The target is probable plastid-lipid-associated protein 11, chloroplastic (PAP11), from Arabidopsis thaliana.

Target sequence: CSIFANPAQRAKRKLLELISEEDRGLRTQKDPKKRDEIVNAIESMTVIGRSSITTDDSLSATWRLLWTTEKEQLFIIEKAGLFGTTAGDVLQVIDVNKRILNNVITFPPDGVFFVRSDIDIASPQRVNFRFNSAVLRGKNWELPLPPFGKGWFENVYMDGEIRVAKDIRGDYLIVDRAPYNWTESFV

Starting minibinder sequence: SPETYLEQAKELLREAKELARQAVEEDRAGNYQEALLLYFQAIWKLFRALFELELALEQETDPSRREQLERLIKELEDKIREYLERARQLYEKLS

Computed backbone of the complex, before any changes:
């Protein structure tokens, strides 16, 4: 019922509508005005989520990319055709208890690029990470790649459906909870 | 800066050319597993260089320099396709 929707529900609905046709951020890169609209909507979610704990056990999930400003990730998604494929789901797989984060780009049917990271909870909303390793994998082959980097992200809003984050580089990420769990298939 | 992106791309290109040279040597010597690894490493360097060139192109305003960057980007994409095809052929030999 719209007459009884609270401000948080309205702000969330507006954000999700703004990003819905942006091709996970690829179209937004070409439209600074749209980017500003989305960032303003993210700031509204930041205010709503202020003081919440977004790093508890409910952060553990397979998260699926809805929208981002991160240029490297978008470049990989955009150039998947060069490798004869298309980018499928793009994921963050987090397990707070095991202190792990895997960033994953899928390339159906068998391809995957993923980065393994250690994480630690720095504050009620901030997670530090450090990259351990990276892997590019195909059907019957795997290429380990040198890892590089560390940083942090803050989950400025999180609920049972979505998470909104800002990172050390000033990039934004909006994800939803995937209806499946992703795991590495090789041990 | 645009100069920073271009310098990073040039270094990645130099590294990729050396890896590709080594891959060809291993390929010709029949060391297909080593050649395959080296081709993938070269492809990865080329892909990273491509990203840096795209960032440089975004900031470049001179039409002549933009055209030169676009040509180099096309050449890198063609080289990536070439090396991917050779890697596919080597994979078939090993399987």
């Amino acid at each position: 019922c719209s007459i009884f929707a609270n401000p948080a529900q309205r702000a969330k609905r507006k954000l999700l509508e703004l990003i819905s046709e942006e091709d996970r951020g690829l179209r937004t890169q070409k439209d600074p005005k749209k980017r500003d609209e989305i960032v303003n909507a993210i700031e509204s979610m930041t205010v709503i989520g202020r003081s919440s704990i977004t790093t508890d056990d409910s952060l553990s999930a397979t998260w699926r990319l809805l929208w981002t400003t991160e240029k490297e990730q978008l470049f990989i998604i955009e150039k998947a055709g060069l490798f004869g494929t298309t980018a499928g789901d793009v994921l963050q797989v987090i397990d707070v208890n095991k202190r792990i984060l895997n960033n994953v780009i899928t390339f159906p049917p068998d391809g995957v690029f993923f980065v393994r990271s250690d994480i630690d909870i720095a504050s009620p909303q901030r997670v530090n990470f450090r990259f351990n390793s990276a892997v590019l994998r195909g059907k019957n082959w795997e290429l380990p790649l040198p890892p590089f980097g560390k940083g942090w992200f803050e989950n400025v809003y999180m609920d049972g459906e979505i998470r909104v984050a800002k990172d050390i580089r000033g990039d934004y990420l909006i994800v939803d909870r995937a209806p499946y769990n992703w795991t590495e298939s090789f041990v | 800066s645009p100069e920073t992106y271009l310098e990073q791309a040039k270094e990645l290109l130099r590294e990729a050319k050396e890896l590709a040279r080594q891959a060809v040597e291993e390929d010709r010597a029949g060391n297909y597993q080593e050649a395959l690894l080296l081709y993938f490493q070269a492809i990865w360097k080329l892909f990273r260089a491509l990203f840096e060139l795209e960032l440089a192109l975004e900031q470049e305003t001179d039409p002549s320099r933009r055209e030169q960057l676009e040509r180099l980007i096309k050449e890198l994409e063609d080289k990536i396709r070439e090396y991917l095809e050779r890697a596919r052929q080597l994979y078939e030999k090993l399987s």

All structures and effects reported here rest on computational prediction, not measurement.

Round 1 applies F51W+Y91E to the starting binder, and computed binding is essentially unchanged. On helix 2, W51 lies against target K71, E72 and F75 just as the phenylalanine does, so the larger ring finds no new partner. On helix 3, position 91 moves its hydrogen bond and packing from target N140 to W141. Binder L37 also reaches W141, and binder R88 hydrogen-bonds to the target F83 backbone, but the salt bridge from binder E54 to target K79 is lost. These changes may offset one another. The starting design remains the current lead.

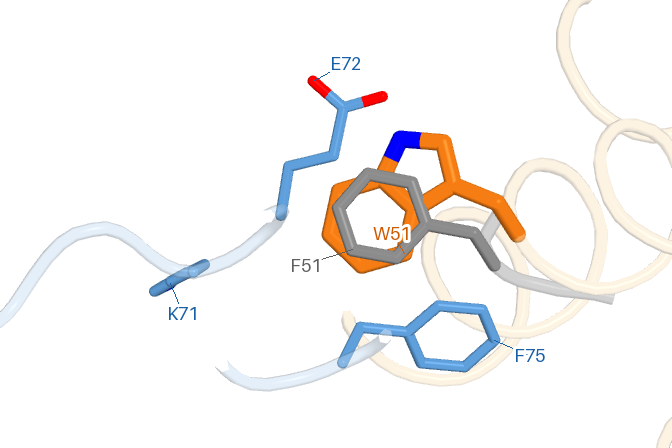
Binder substitution F51W beside target K71, E72 and F75, with the old side chain in gray, the new one in orange and target residues in blue. Here and below, any dashes link polar atoms that lie close in one sampled model; the discussion ignores those that don't recur across predictions.

In round 2, R81W+Y91E is predicted to diminish binding slightly. Binder position 81, on helix 3, rests against target L82 as either arginine or tryptophan, while binder E91 and L37 again engage target W141. A bulky indole that adds no partner may be a poor exchange for a flexible, charged side chain, although the effects of the two substitutions are not separated. Neither is kept.

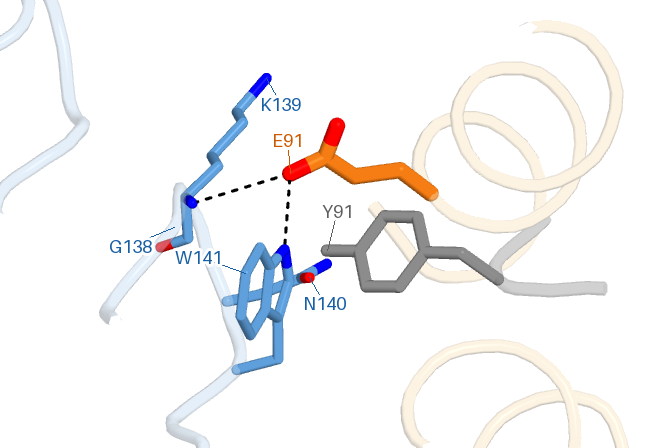
Binder substitution Y91E with target G138, K139, N140 and W141.

Round 3 tests F47W+Y91E, and computed binding goes down sharply. Binder F47, on helix 2, nestles among target F75, I76, K79 and F83. Tryptophan keeps these neighbors, and the changes around target W141 repeat those above, so the contacts alone do not explain the drop. Because Y91E brings no comparable penalty in the earlier rounds, F47W is the likely cause, perhaps because this largely hydrophobic site fits a phenyl ring better than an indole. The current lead stands.

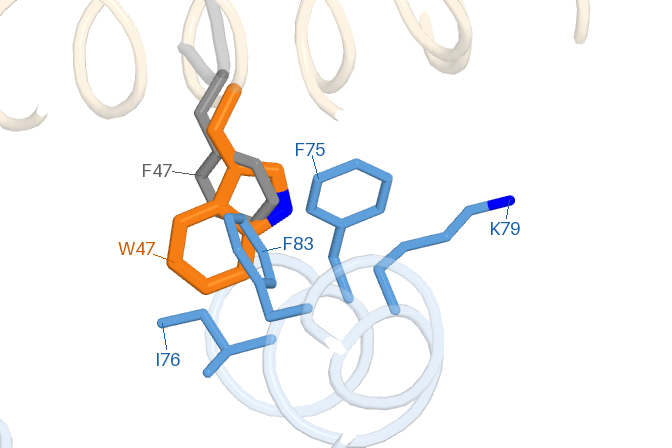
Binder substitution F47W among target F75, I76, K79 and F83.

With R81Y+Y91E in round 4, computed binding goes up slightly. Binder Y81 preserves the contact with target L82. Binder E91 gives up the tyrosine's interactions with target N140, but lies against W141 and hydrogen-bonds to both W141 and the K139 backbone, a role that suits a carboxylate acceptor. Binder L37 also meets W141. This design differs from that of round 2 only at position 81, where tyrosine is therefore favored over tryptophan. Both substitutions pass into the current lead.

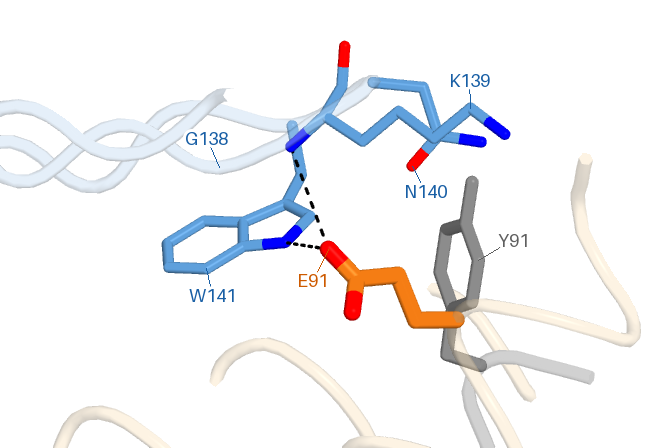
Binder substitution Y91E next to the target loop residues G138, K139, N140 and W141.

Round 5 introduces E54L+Y81R, which leaves predicted binding about level. On binder helix 2, leucine at 54 still touches target F75 but cannot form the glutamate's salt bridge with target K79. The restored binder R81 only grazes target L82, and binder E91 loses its hydrogen bond to the target K139 backbone. Nonpolar contact between leucine and the F75 ring may compensate for these losses. The current lead is retained.

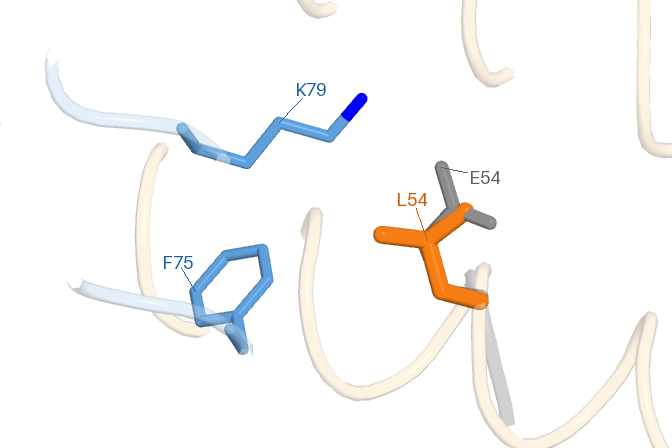
Binder substitution E54L with target F75 and K79.

In round 6, L37Y+Y81R makes no appreciable difference to computed binding. Binder position 37, on helix 2, leaves target W141 and settles against L143 and P144, while R81 maintains contact with target L82. Binder L36 loses target W141, binder Q41 loses target L143, and the bond from binder E91 to the target K139 backbone disappears. The larger ring appears to redistribute packing without a net benefit, and the pair is not carried forward.

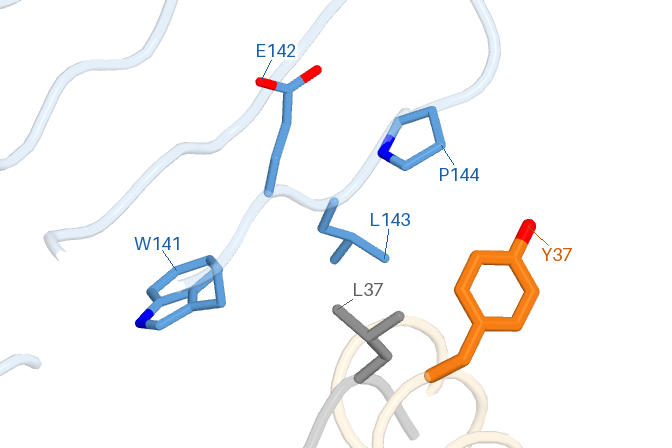
Binder substitution L37Y near target W141, E142, L143 and P144.

Round 7 makes the single substitution E77L, which is predicted to diminish binding. Binder E77, on helix 3, both touches target L82 and forms a salt bridge with target K79; leucine retains only the L82 contact. Farther away, binder E91 loses its packing against target W141 and its bond to the K139 backbone. The simplest inference is that the charge pair matters here, though the distant changes may contribute. The current lead keeps E77.

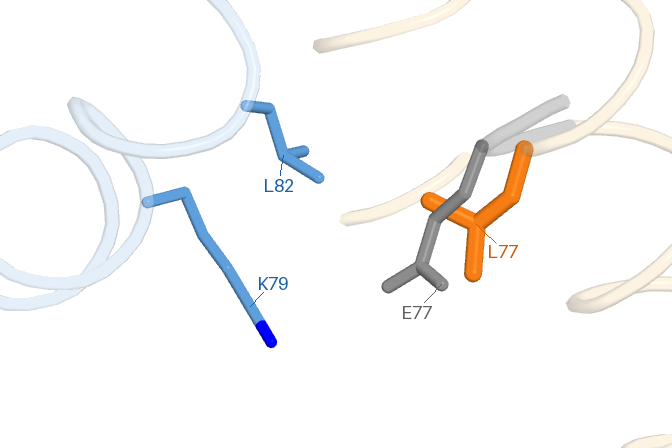
Binder substitution E77L beside target K79 and L82.

For L36M+Y81R in round 8, computed binding goes up slightly. Methionine at binder position 36, on helix 2, contacts target W141 as leucine does, whereas R81 makes only marginal contact with target L82. A flexible, sulfur-containing side chain may adapt better to the indole than branched leucine, but no variant tests L36M alone. This design becomes the current lead, differing from the start by L36M+Y91E.

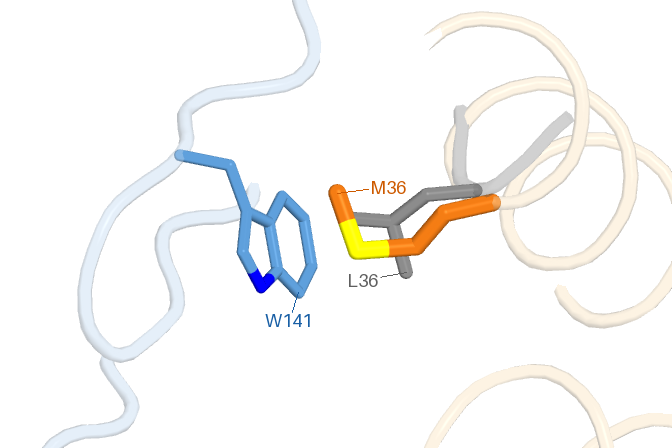
Binder substitution L36M with target W141.

Round 9 tests R48W alone, and the substitution is predicted to boost binding. Arginine at this helix 2 position has no stable partner on the target, whereas tryptophan lies against target E72 and I76. The broad ring plausibly covers the isoleucine and the aliphatic part of the glutamate, extending the aromatic patch around binder F47 and F51. Elsewhere, binder S95 gains a hydrogen bond to target N140, and binder E54 comes near the similarly charged target E78. W48 joins the current lead.

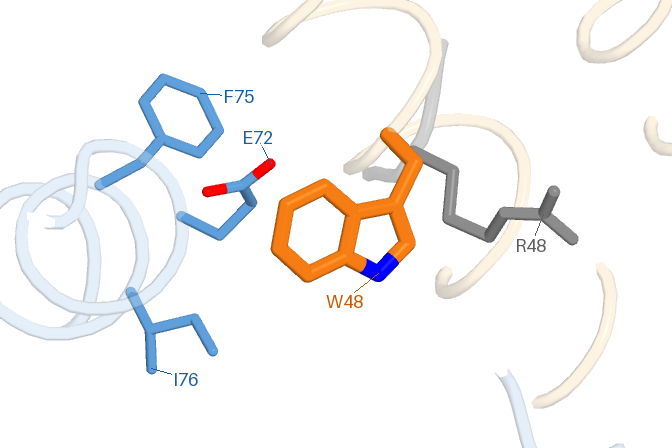
Binder substitution R48W alongside target E72, F75 and I76.

Round 10 combines M36L+W48R+A87L, and computed binding goes down by a large margin. The reversions remove the contacts of binder position 36 with target W141 and of position 48 with target E72 and I76. Position 87, on binder helix 3, makes no lasting target contact as either alanine or leucine. Binder F40 gains target L143, but binder L37, Q41 and E91 lose their links to W141, L143 and the K139 backbone, respectively. Extra bulk at 87 may disturb this region indirectly, compounding the loss of W48. The variant is set aside.

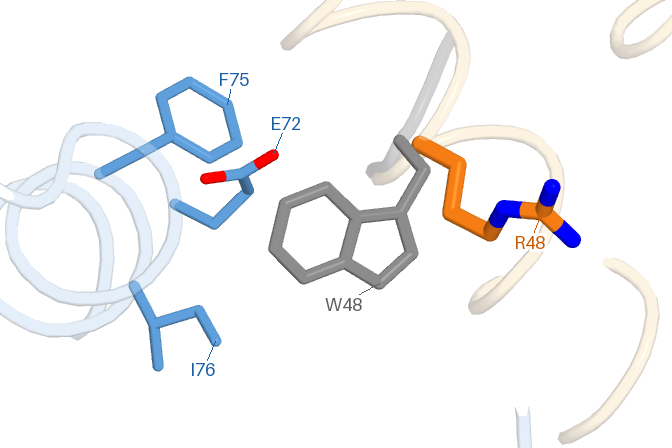
Binder substitution W48R with target E72, F75 and I76.

In round 11, M36L+W48R+L55W is predicted to diminish binding greatly. On binder helix 2, W55 leans on target K71, which leucine scarcely reaches, and L36 still meets target W141. However, position 48 disengages, and the hydrogen bonds from binder E91 to the target K139 backbone and from binder S95 to target N140 are lost. Contact with a flexible lysine apparently cannot replace what is removed, and W55 may carry a cost of its own. The current lead is unchanged.

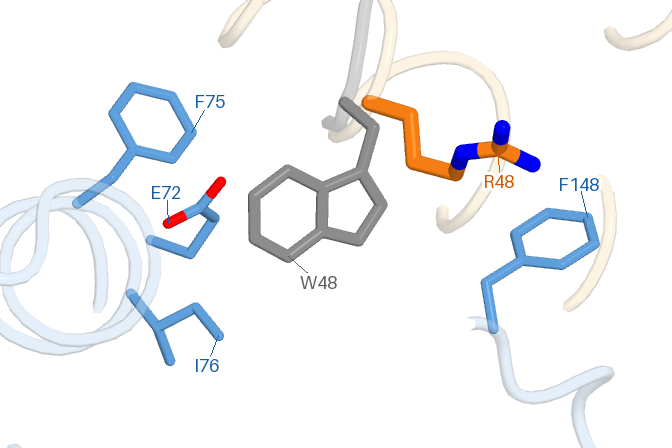
Binder substitution W48R near target E72, F75, I76 and F148.

With M36L+W48R+I80F in round 12, computed binding goes down slightly. Binder F80, on helix 3, touches target L82 and F83 as isoleucine does, L36 stays on target W141, and R88 gains a hydrogen bond to the target F83 backbone. The W48 contacts vanish, as does that of binder R81 with L82. Binder E54 loses both its salt bridge to target K79 and its proximity to target E78. The decline is much milder than in rounds 10 and 11, which share the reversions, suggesting that phenylalanine is tolerated on this hydrophobic patch. None of the substitutions is adopted.

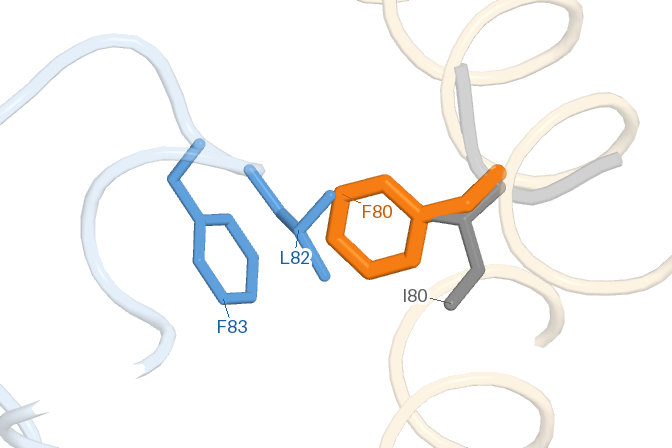
Binder substitution I80F beside target L82 and F83.

Round 13 introduces M36L+W48R+R88W, and computed binding goes down. On binder helix 3, W88 rests on target F83, which arginine only brushes, but I80 loses contact with both target L82 and F83. Binder L36 keeps target W141, while R48 leaves target E72 and I76 for a glancing contact with F148. The new ring may simply displace existing packing, although its effect is confounded with the reversions. The current lead stays in place.

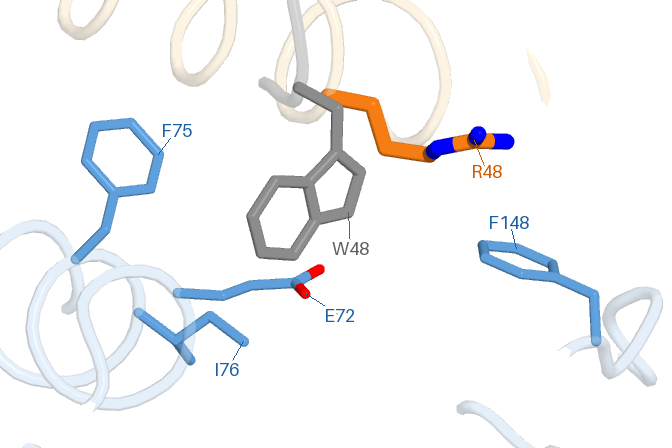
Binder substitution W48R shown with target E72, F75, I76 and F148.

In round 14, L84M is predicted to boost binding slightly. Both side chains at this helix 3 position contact target F83. With methionine, binder R88 hydrogen-bonds to the F83 backbone and binder E54 no longer sits near target E78, although binder I80 loses its F83 contact. An unbranched side chain may let the helix settle more comfortably against the ring. M84 is carried into the current lead.

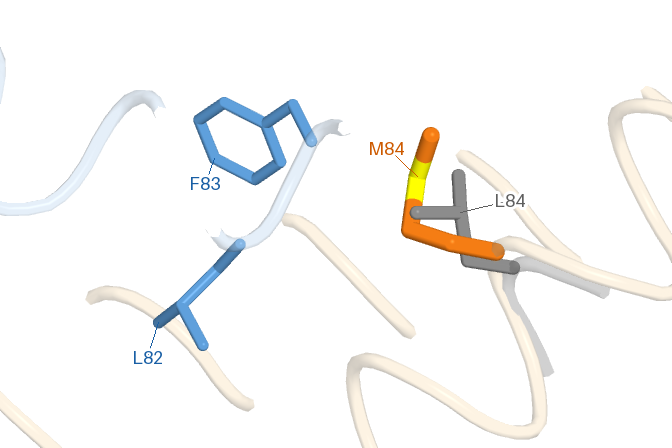
Binder substitution L84M next to target L82 and F83.

Round 15 applies M36L+W48Y+M84L, and computed binding goes down. The leucines at binder positions 36 and 84 maintain contact with target W141 and F83, respectively. Binder Y48 touches target E72 and hydrogen-bonds to it, but lacks the tryptophan's contact with I76. Covering that hydrophobic residue may be worth more than the added polar bond, though the two reversions could account for some of the decline. The current lead is kept.

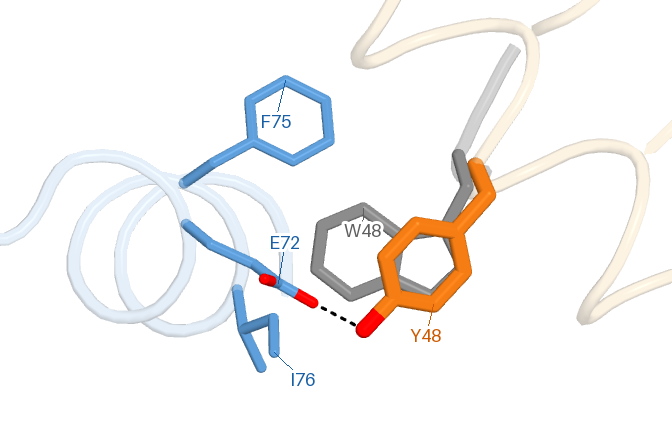
Binder substitution W48Y with target E72, F75 and I76.

Round 16 tests E91K, a charge reversal that is predicted to diminish binding slightly. Binder E91 lies against target W141 and hydrogen-bonds to it and to the K139 backbone, whereas lysine finds no consistent partner. The bond from binder R88 to the target F83 backbone also disappears. Lysine's ammonium group cannot accept hydrogen bonds and may be disfavored near target K139, which would explain the preference for glutamate. E91 is retained.

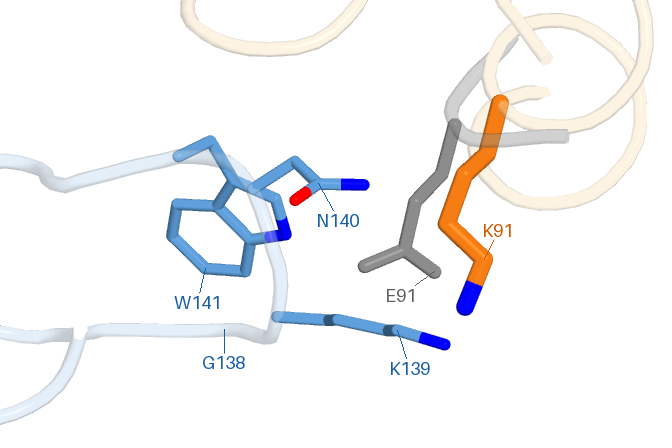
Binder substitution E91K beside target G138, K139, N140 and W141.

The best design overall is that of round 14, carrying L36M+R48W+L84M+Y91E. Its computed binding is far above that of the starting binder, and its interface is predicted with confidence.

Final binder sequence: SPETYLEQAKELLREAKELARQAVEEDRAGNYQEAMLLYFQAIWKLFWALFELELALEQETDPSRREQLERLIKELEDKIREYMERARQLEEKLS

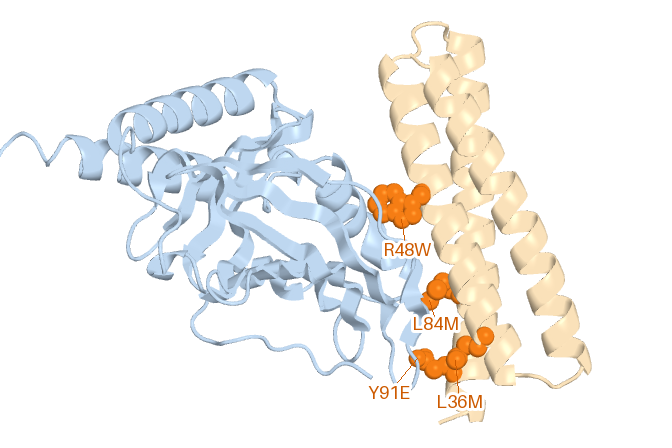
The whole final complex, with the target in pale blue, the binder in pale orange and the side chains that differ from the start as orange spheres.

Against PAP11, the predictions favor a binder that covers the helical surface around target F75, I76, L82 and F83 with aromatic and aliphatic side chains. The clearest single gain comes from tryptophan at binder position 48, which reaches target E72 and I76. Phenylalanine appears to suit neighboring position 47, and methionine at 84 has a small advantage over leucine against target F83. Binder I43, L50, F51 and I80 complete this surface, while W44, which is never varied, meets target F113 and L145. Around target W141, the favored arrangement is nonpolar packing from binder M36, L37 and F40, with a hydrogen-bond acceptor such as glutamate at 91. Glutamate is also preferred to leucine at binder position 77, opposite target K79, whereas the salt bridge from binder E54 seems more dispensable.

The predictions disfavor removing the charge at binder position 77, reversing it at 91 and giving up W48. They also argue against tryptophan at 47 and added bulk at 55 or 87, although these are tested only in combination. A larger ring is most promising where it engages hydrophobic target surface from a position that previously contributes no contact.